# Binder edits against an Hpt domain-containing protein from Enterobacterales

## Sequences and binding site

Target, Hpt domain-containing protein (possibly one domain of it): MPDSTFLSRFYTTLEVYLSQTAVAARNNDLTNAQKLGHKMLGLCQMFGTAEQVTLCEILENVQSLSSLIHTLERLNSQIEGDKQRS

Starting binder, a minibinder of three helices: QDVFAIIAKNAERLEKRGNPEKTVDHLRDGIEDILDSIVEEVEDPEEKISLLEFLLKIVKFFLKFFSDGKVRDLLKEEIKKVEEELKKVED

Predicted structure:
Amino acid sequence: MPDSTFLSRFYTTLEVYLSQTAVAARNNDLTNAQKLGHKMLGLCQMFGTAEQVTLCEILENVQSLSSLIHTLERLNSQIEGDKQRS
Amino acid sequence: QDVFAIIAKNAERLEKRGNPEKTVDHLRDGIEDILDSIVEEVEDPEEKISLLEFLLKIVKFFLKFFSDGKVRDLLKEEIKKVEEELKKVED
Repeated sequence: MPDSTFLSRFYTTLEVYLSQTAVAARNNDLTNAQKLGHKMLGLCQMFGTAEQVTLCEILENVQSLSSLIHTLERLNSQIEGDKQRS
Repeated sequence: QDVFAIIAKNAERLEKRGNPEKTVDHLRDGIEDILDSIVEEVEDPEEKISLLEFLLKIVKFFLKFFSDGKVRDLLKEEIKKVEEELKKVED
């Protein structure tokens, strides 16, 4: 089915960026985390929920490692929940 | 959940928000990332064609929601890119 297969491409692409953002967090690399947040925001503006968009906006503008880790955990939880419901 | 329902909600939100410069930036990134994912990671040409045709329908549908010239021009450019990739696979 194109609908479910297409959403799988969205989730796969988004999860790559989430993994890379986790690496950025471990390296204390806020600049790279912000860039990854921007990329994820682009995907979520089309294919994500309003909550996912908000979390990506926070990541794009993140100013502390603590906020980065917390927001990333929330976003991961939301994406996992959406995948299980689909 | 119907992909087109998701797309319609998001397009309406972006049109209402305004700020066409941000919208262009975000949509270019999102569309090209999905396009690149399909082109680079889907090996079966029949599956790739199906996904590219679906992406093309999505972007054409999305275009209908925007009146701003910059957003419309960006979406038309992305439509051409998807059509070019589709031609490469359909040879």

Hpt domains are known for relaying phosphate groups in bacterial signalling. Nothing here has been measured: structures and binding outcomes alike are computed predictions.

The target's site is mostly helical. Its greasy part includes Phe6, Phe10, Leu43, Met46 and Phe47. Around this lie polar and charged residues: Asp3, Arg9, Thr13, Tyr17, His38, Lys39 and Gln45. Gly48 sits in a loop, where its backbone is open to hydrogen bonding.

In the starting model, binder helix 1 places Val3, Ile6 and Ile7 against the greasy surface, while Asn10 and Arg13 hydrogen-bond near Gln45. Helix 2 sets Ile31 and Ile34 against target side chains and lines up Asp29, Asp33, Ser37 and Glu41 with polar partners. Helix 3 adds Leu51, Phe54, Leu55 and Ile58, largely around Phe6. The starting design is the first parent; each step below is compared with the parent of that moment.

## Step 1: H26N

The edit replaces His26, on binder helix 2, with Asn. His26 packs against the target's Leu41 and Gln45 and hydrogen-bonds to Gln45.

The edit is expected to enhance affinity, so H26N is carried forward in the new parent. Asn26 keeps the hydrogen bond and the packing on Gln45 but gives up Leu41. A plausible reading is that a smaller polar side chain is enough to serve Gln45, though the contacts alone do not explain a gain.

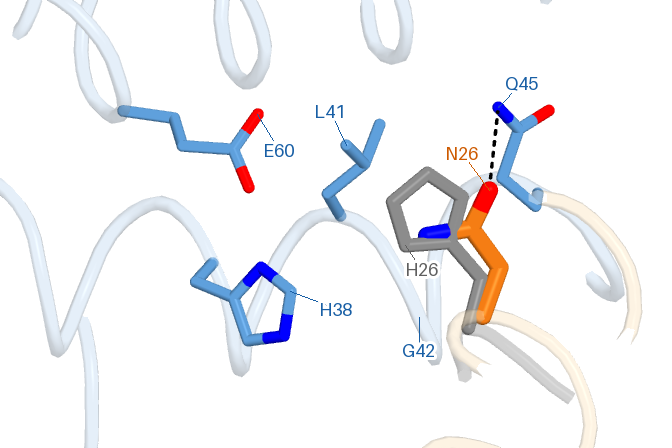
H26N beside target residues His38, Leu41, Gly42, Gln45 and Glu60, with the old side chain in gray, the new one in orange and the target's residues in blue. In every panel, a dashed line is a polar contact in that particular model; the text counts only contacts that most of the models share.

## Step 2: R13K/D25K/D33T

Three edits come together. In the parent, Arg13 on helix 1 hydrogen-bonds to the side chain and backbone of the target's Gln45. On helix 2, Asp25 hydrogen-bonds to His38, and Asp33 both hydrogen-bonds to and packs on Tyr17.

Together they are expected to reduce affinity, and the parent stays. Lys13 only grazes Ala50, Lys25 packs on His38, and Thr33 rests on Tyr17 and Leu43 without the hydrogen bond. Binder Arg17 gains a salt bridge with Glu57. The lost polar links probably matter more than that gain, but the edits cannot be separated here.

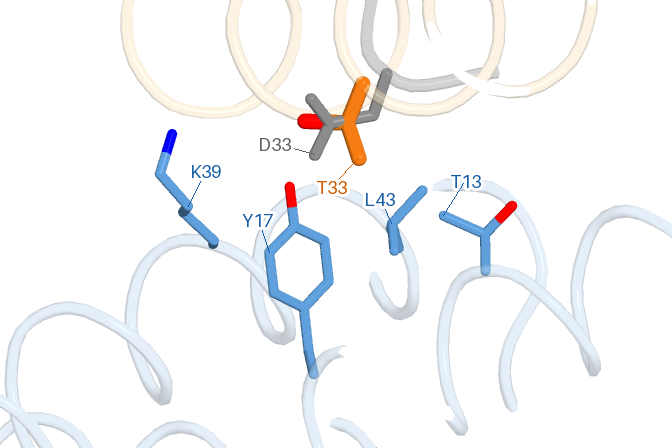
D33T beside target residues Thr13, Tyr17, Lys39 and Leu43.

## Step 3: I31F/D33Y/I34D

All three edits fall on helix 2. Ile31 packs on the target's Met46, Asp33 pairs with Tyr17, and Ile34 nestles among Phe6, Phe10, Leu43 and Phe47.

The combination is expected to reduce affinity by a large margin; the parent is kept. Phe31 still meets Met46, while Tyr33 leaves Tyr17 for Thr13. Asp34 remains near Phe6 and Phe47 but no longer reaches Phe10 or Leu43. The likeliest problem is a negative charge placed among greasy side chains, although the other two edits may contribute.

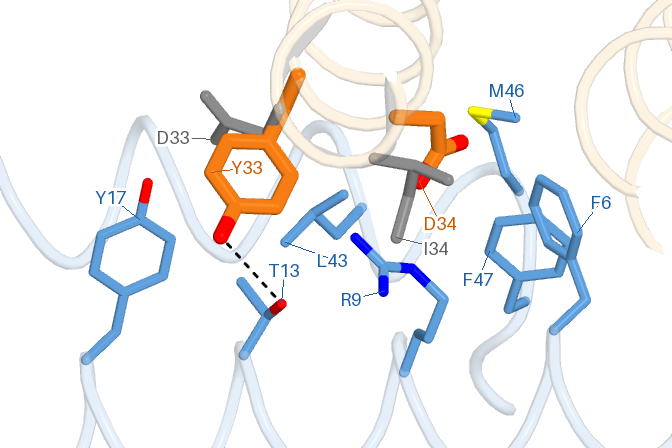
I34D and D33Y beside target residues including Phe6, Arg9, Thr13, Tyr17, Leu43 and Phe47.

## Step 4: R13N/D29E/L55F

This step alters every helix. Arg13 makes its hydrogen bonds to Gln45, Asp29 on helix 2 hydrogen-bonds to the target's His38, and Leu55 on helix 3 packs on Phe6.

A reduced affinity is the expectation, and the parent does not change. Asn13 has no lasting partner on the target. Glu29 swaps His38 for a salt bridge with Lys39, and Phe55 still covers Phe6. Asn13 is shorter than Arg and uncharged, which may be why the Gln45 link goes; the share of each edit is unknown.

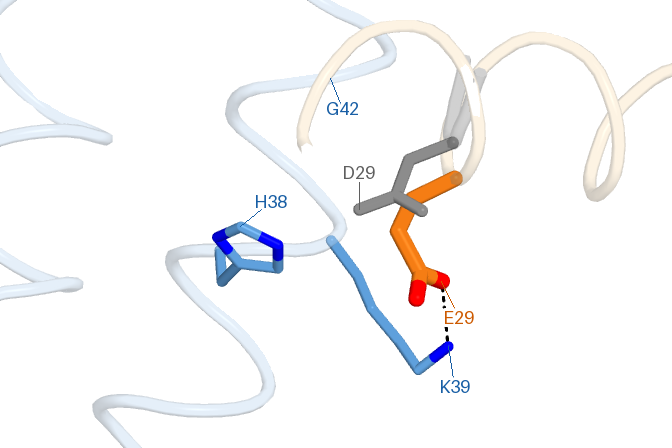
D29E beside target residues His38, Lys39 and Gly42.

## Step 5: R13K

Here position 13 changes alone. Arg13 hydrogen-bonds to the target's Gln45 through both its side chain and its backbone.

Even as a single edit, it is expected to reduce affinity, so Arg13 remains in the parent. Lys13 keeps the positive charge but loses the Gln45 bonds, making only slight contact with Ala50. The inference is that charge alone does not replace the hydrogen bonding of Arg at this spot.

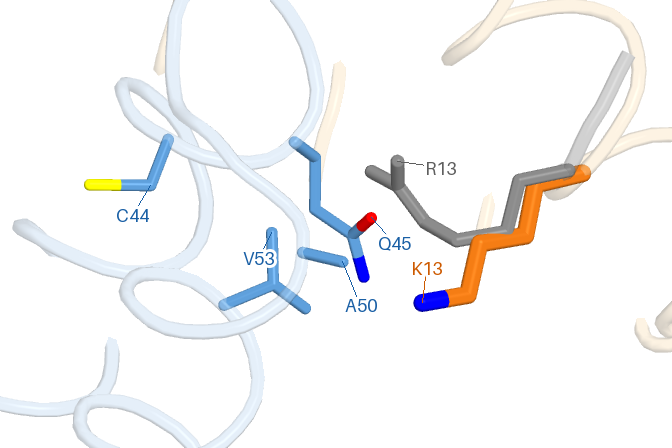
R13K beside target residues Cys44, Gln45, Ala50 and Val53.

## Step 6: R13K/I34M/F54L

R13K appears again, now with two greasy-for-greasy edits. Ile34 packs on Phe6, Phe10, Leu43 and Phe47 of the target; Phe54, on helix 3, packs on Pro2, Asp3 and Phe6.

Affinity is expected to stay about level, and the parent is retained. Lys13 again falls short of Gln45. Met34 keeps all of Ile34's partners and adds Arg9, while Leu54 holds Pro2 and Phe6 but drops Asp3. The added packing by Met34 may offset the loss at position 13, though this combination cannot prove it.

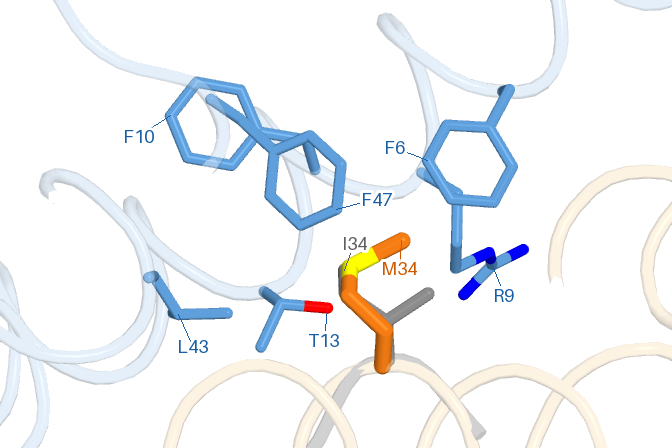
I34M beside target residues Phe6, Arg9, Phe10, Thr13, Leu43 and Phe47.

## Step 7: D2M/I6L/R13Q

Asp2 sits in the loop before helix 1, close to the target's Asp3, which carries the same charge. Ile6 packs on Phe47, and Arg13 bonds to Gln45. All three are replaced.

Despite removing the like-charge pair, the set is expected to reduce affinity; the parent stands. Met2 and Gln13 find no stable partner, and Leu6 shifts from Phe47 to Gly48. Asn10 also loses its packing on Met46. Weaker greasy contact with Phe47 is one likely cause, with the lost Gln45 bonds another candidate.

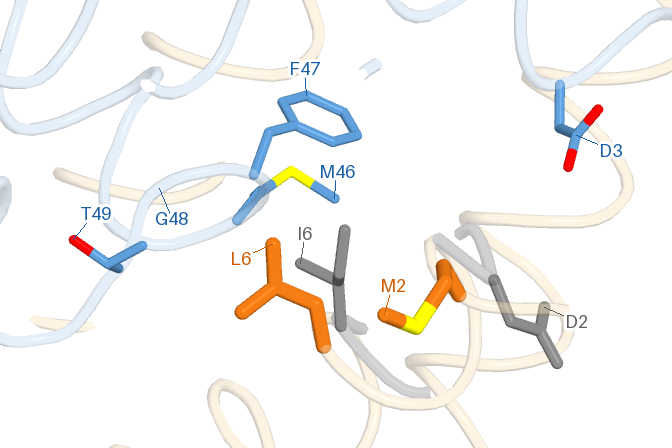
I6L and D2M beside target residues Asp3, Met46, Phe47, Gly48 and Thr49.

## Step 8: F54L

Position 54 is now edited by itself. Phe54 packs on the target's Pro2, Asp3 and Phe6.

No real change in affinity is expected, so Phe54 stays in the parent. Leu54 keeps Phe6 and releases Pro2 and Asp3. Elsewhere, Val3 picks up Phe47 and Asp33 picks up Leu43. It seems that Phe6 needs a greasy neighbor here more than an aromatic one.

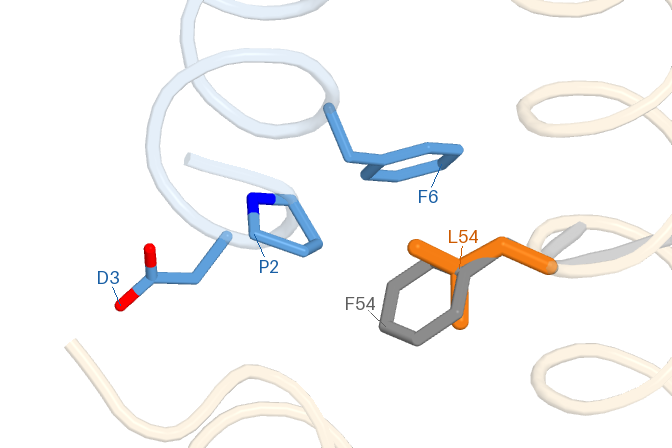
F54L beside target residues Pro2, Asp3 and Phe6.

## Step 9: S50E

Ser50 lies at the start of helix 3, at the rim of the interface, and has no settled contact with the target. The edit gives it a longer, negatively charged side chain.

Affinity is expected to hold steady, and the parent is unchanged. Glu50 merely brushes Pro2. With no partner for its charge in the modelled contacts, the edit probably has little to act on.

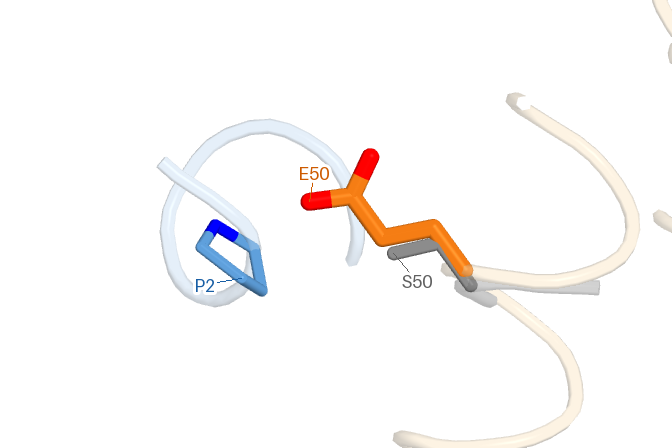
S50E beside target residue Pro2.

## Step 10: N10D/D29P/I31F

Asn10, on helix 1, packs on the target's Gln45 and Met46 and hydrogen-bonds to the backbone of Gln45, Met46 and Gly48. Asp29 bonds to His38, and Ile31 packs on Met46. All three change.

The trio is expected to reduce affinity severely, leaving the parent in place. Asp10 keeps its packing and bonds to the backbone of Phe47 and Gly48. Pro29 touches nothing steadily, and Phe31 has only marginal contact with Met46. Since proline tends to disrupt helices, Pro29 within helix 2 is a strong suspect, but no edit is isolated.

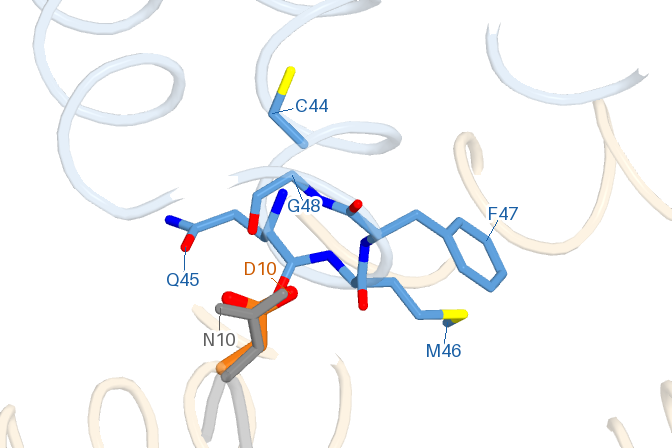
N10D beside target residues Cys44, Gln45, Met46, Phe47 and Gly48.

## Step 11: I58V

Ile58, on helix 3, packs on the target's Phe6 and Phe47. Val is slightly smaller and equally greasy.

The expected affinity is essentially the same, and the parent keeps Ile58. Val58 holds on to Phe47 but lets go of Phe6. Because other binder side chains, such as Leu55, also cover Phe6, the trimmed contact may cost little.

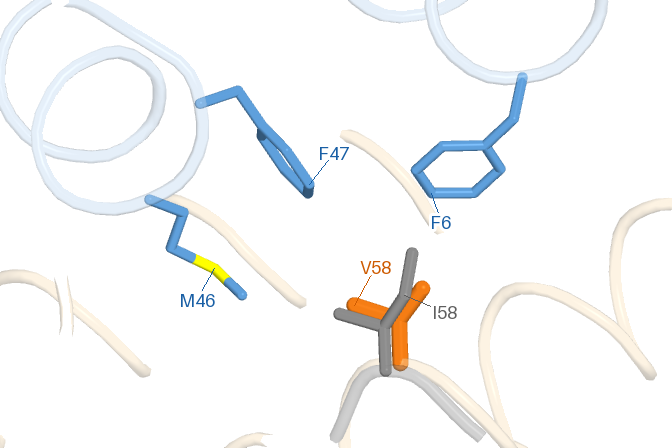
I58V beside target residues Phe6, Met46 and Phe47.

## Step 12: E41L

Glu41, near the end of helix 2, forms a salt bridge with the target's Arg9. Leu cannot form one.

Affinity is nonetheless expected to remain where it was; the parent is not replaced. Leu41 only skims Arg9. The salt bridge therefore seems to add little in these predictions, perhaps because Ser37 and Ile38 also engage Arg9.

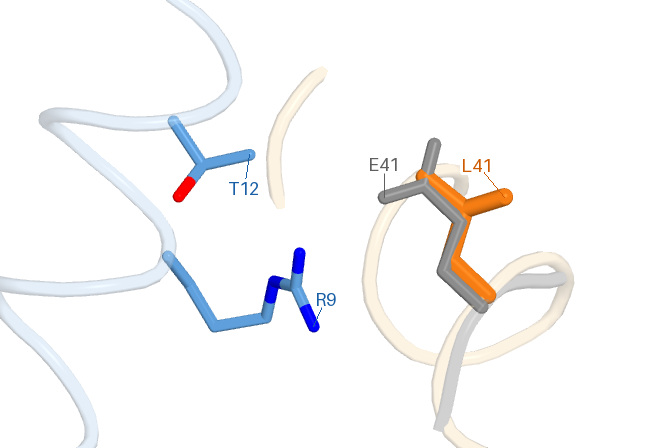
E41L beside target residues Arg9 and Thr12.

## Step 13: L55M

Leu55, on helix 3, packs on the target's Phe6. Met is a more flexible greasy replacement.

This edit is expected to leave affinity about unchanged, and the parent persists. Met55 still packs on Phe6. Phe62 gains Met46, while Leu27 loses it and Asp29 loses His38. The likely reason for the even result is that the greasy contact at position 55 survives.

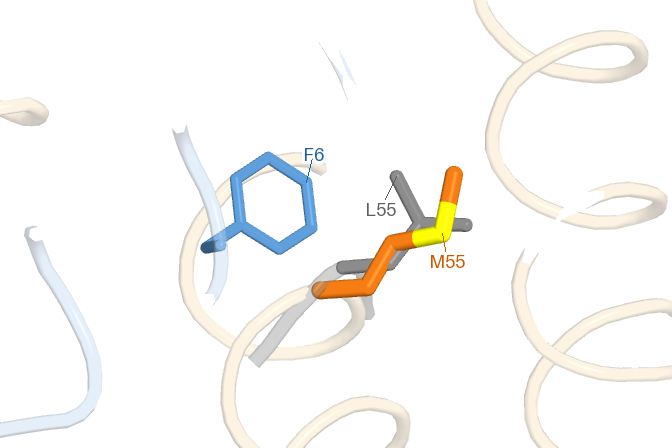
L55M beside target residue Phe6.

## Step 14: D29S/F54L/F62L

Asp29 hydrogen-bonds to the target's His38. On helix 3, Phe54 packs on Pro2, Asp3 and Phe6, and Phe62 lightly meets Met46. The edits shrink all three side chains.

Together they are expected to enhance affinity, and the triple edit joins H26N in the new parent. Ser29 lightly touches His38 and Lys39, Leu54 packs on Phe6, and Leu62 still grazes Met46. Val3 now reaches Phe47 and Ile6 reaches Leu7, but Arg13 and Asn26 lose hydrogen bonds to Gln45. As F54L is neutral alone in step 8, the gain probably involves D29S, F62L or the combination; the contacts do not settle which.

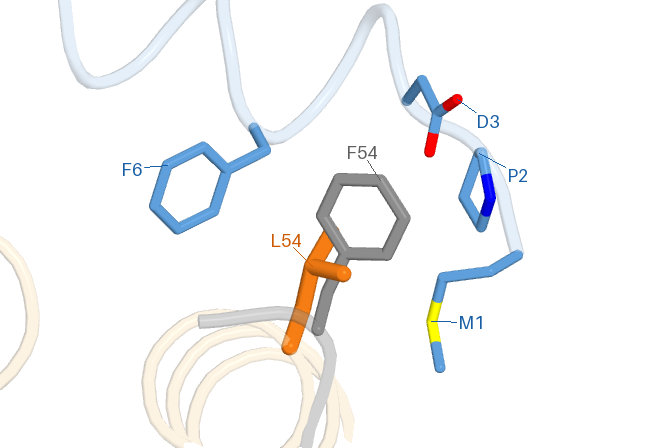
F54L beside target residues Met1, Pro2, Asp3 and Phe6.

## Step 15: V3L/I34M/S50E

In this parent, Val3 on helix 1 packs on the target's Asp3 and Phe47, Ile34 packs on Arg9 and Phe10, and Ser50 lightly touches Met1. All three gain length.

Affinity is expected to come out about even, so the parent remains. Leu3 adds Phe6 and Leu7, and Met34 adds Phe6, Leu43 and Phe47, but Glu50 has no steady partner. Ile6 loses Leu7 and Ile7 loses Met46. The new packing may simply be balanced by these losses.

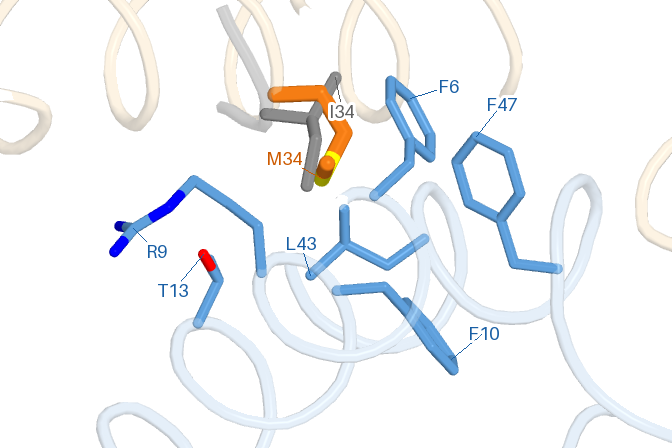
I34M, from the triple edit, beside target residues Phe6, Arg9, Phe10, Thr13, Leu43 and Phe47.

## Step 16: I34M

Only position 34 changes. Ile34 packs on the target's Arg9 and Phe10.

The expected affinity barely moves, if at all, and Ile34 stays. Met34 spreads onto Phe6, Leu43 and Phe47 while keeping Arg9 and Phe10. Wider contact does not bring a predicted gain; one possibility is that the flexible Met pays a cost for being held in place.

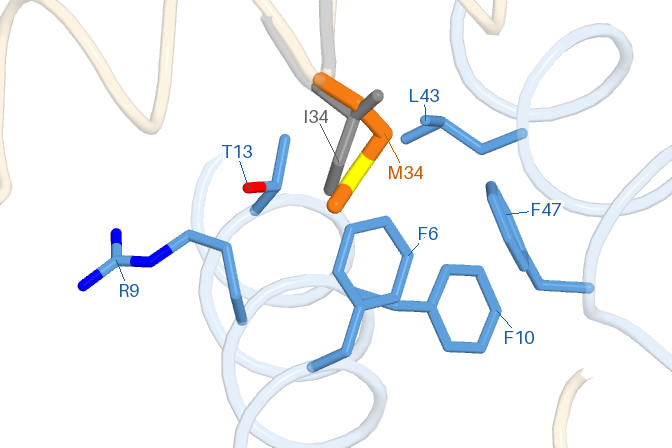
I34M as a single edit beside target residues Phe6, Arg9, Phe10, Thr13, Leu43 and Phe47.

## Step 17: V3L

Now position 3 changes alone. Val3 packs on the target's Asp3 and Phe47.

Again the prediction is for no meaningful shift in affinity, and the parent keeps Val3. Leu3 retains both partners and adds Phe6 and Leu7. At the same time, Ile6 gives up Leu7 and Ile7 gives up Met46. The larger side chain probably takes over contact that its neighbors already supply.

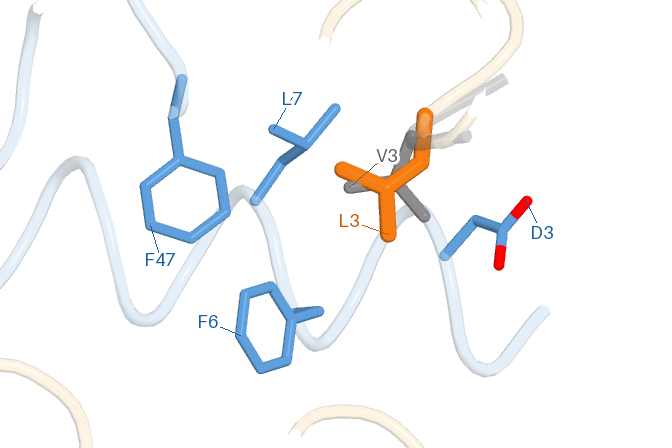
V3L beside target residues Asp3, Phe6, Leu7 and Phe47.

## Step 18: R13S/S50D/L54A

Arg13 in this parent has only light contact with the target's Cys44, Gln45, Ala50 and Val53. Ser50 lightly touches Met1, and Leu54 packs on Phe6. Each is replaced.

Affinity is expected to fall sharply, and the parent is kept. Ser13 and Asp50 have no steady contact, and Ala54 only skirts Pro2 and Phe6. Val3 also loses Phe47. Ala's small size probably leaves Phe6 poorly covered, although the loss of Arg13 may matter as well.

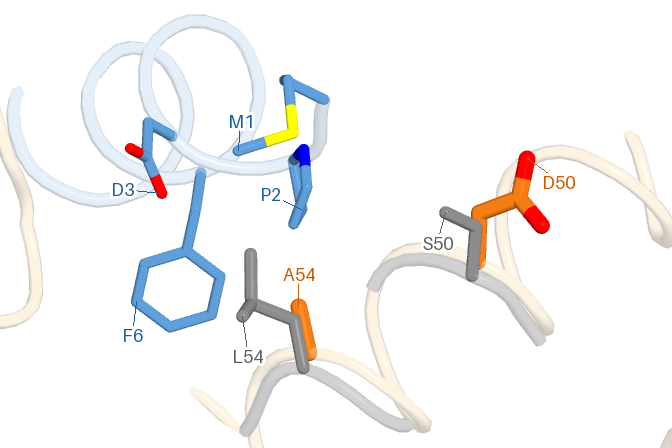
L54A and S50D beside target residues Met1, Pro2, Asp3 and Phe6.

## Step 19: V3Y/S37T/L62V

Val3 packs on the target's Asp3 and Phe47. Ser37, on helix 2, hydrogen-bonds to Arg9 and Thr13 and packs on Thr13, while Leu62 lightly touches Met46. The edits alter all three.

The set is expected to reduce affinity strongly, so the parent is not replaced. Tyr3 moves to Leu7, Thr37 keeps Thr13 but loses Arg9, and Val62 still grazes Met46. Ile6 loses Leu7 and Phe47, and Ile7 loses Met46. Tyr's bulk probably disturbs the greasy packing around position 3, but the other edits are not ruled out.

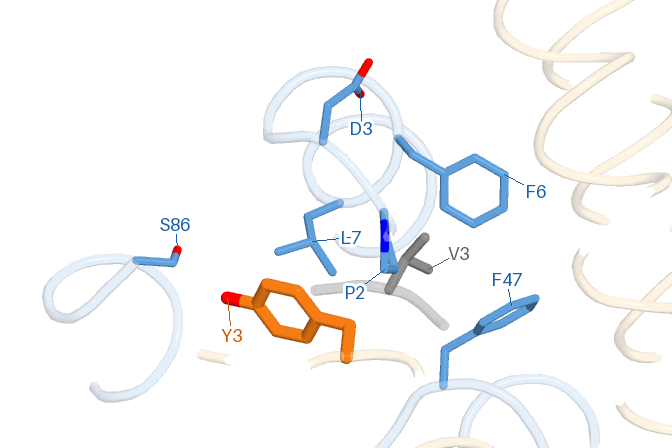
V3Y beside target residues Pro2, Asp3, Phe6, Leu7, Phe47 and Ser86.

## The final design

The best design overall is the parent from step 14, which carries H26N/D29S/F54L/F62L. Its affinity is predicted to be far better than that of the starting design, and its modelled interface is confident.

Final binder: QDVFAIIAKNAERLEKRGNPEKTVDNLRSGIEDILDSIVEEVEDPEEKISLLELLLKIVKFLLKFFSDGKVRDLLKEEIKKVEEELKKVED

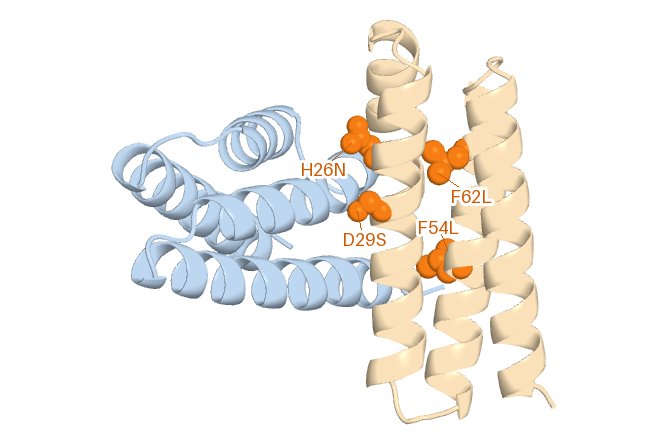
The whole final complex, with the target in pale blue, the binder in pale orange, and the side chains that differ from the start as orange spheres.

## What this target wants from a binder

The predictions favor a greasy core with polar side chains placed around it. Binder positions 3, 6, 7, 31, 34, 54, 55 and 58 carry much of that core, against target residues such as Phe6, Met46 and Phe47. The exact greasy residue is often negotiable. Val or Leu serves at position 3, Ile or Met at 34, Phe or Leu at 54, Leu or Met at 55, and Ile or Val at 58. More contact on its own does not promise tighter predicted binding.

What to avoid in the core is charge, excess bulk or too little side chain. Asp34, Tyr3 and Ala54 each appear in a sharply weaker combination, as does Phe31 twice, though none of these was tried alone.

On helix 1, Asn10 suits the exposed backbone near Gly48, and Asp there is untested by itself. Arg is the safer choice at position 13: Lys alone is predicted to weaken binding, even though I34M/F54L appears to offset it. Asn, Gln and Ser occur there only in weaker combinations.

On helix 2, Asn26 is the clearest single improvement, offering a compact polar side chain to Gln45. Asp33 suits Tyr17 and Lys39, and Ser37 suits Arg9 and Thr13; their replacements fare worse, but only in company. Ser29 belongs to a favorable combination, whereas Pro29 is best avoided within the helix. Glu41 can become Leu without a predicted penalty, so its salt bridge with Arg9 looks optional. At the rim, Glu50 brings no predicted benefit over Ser.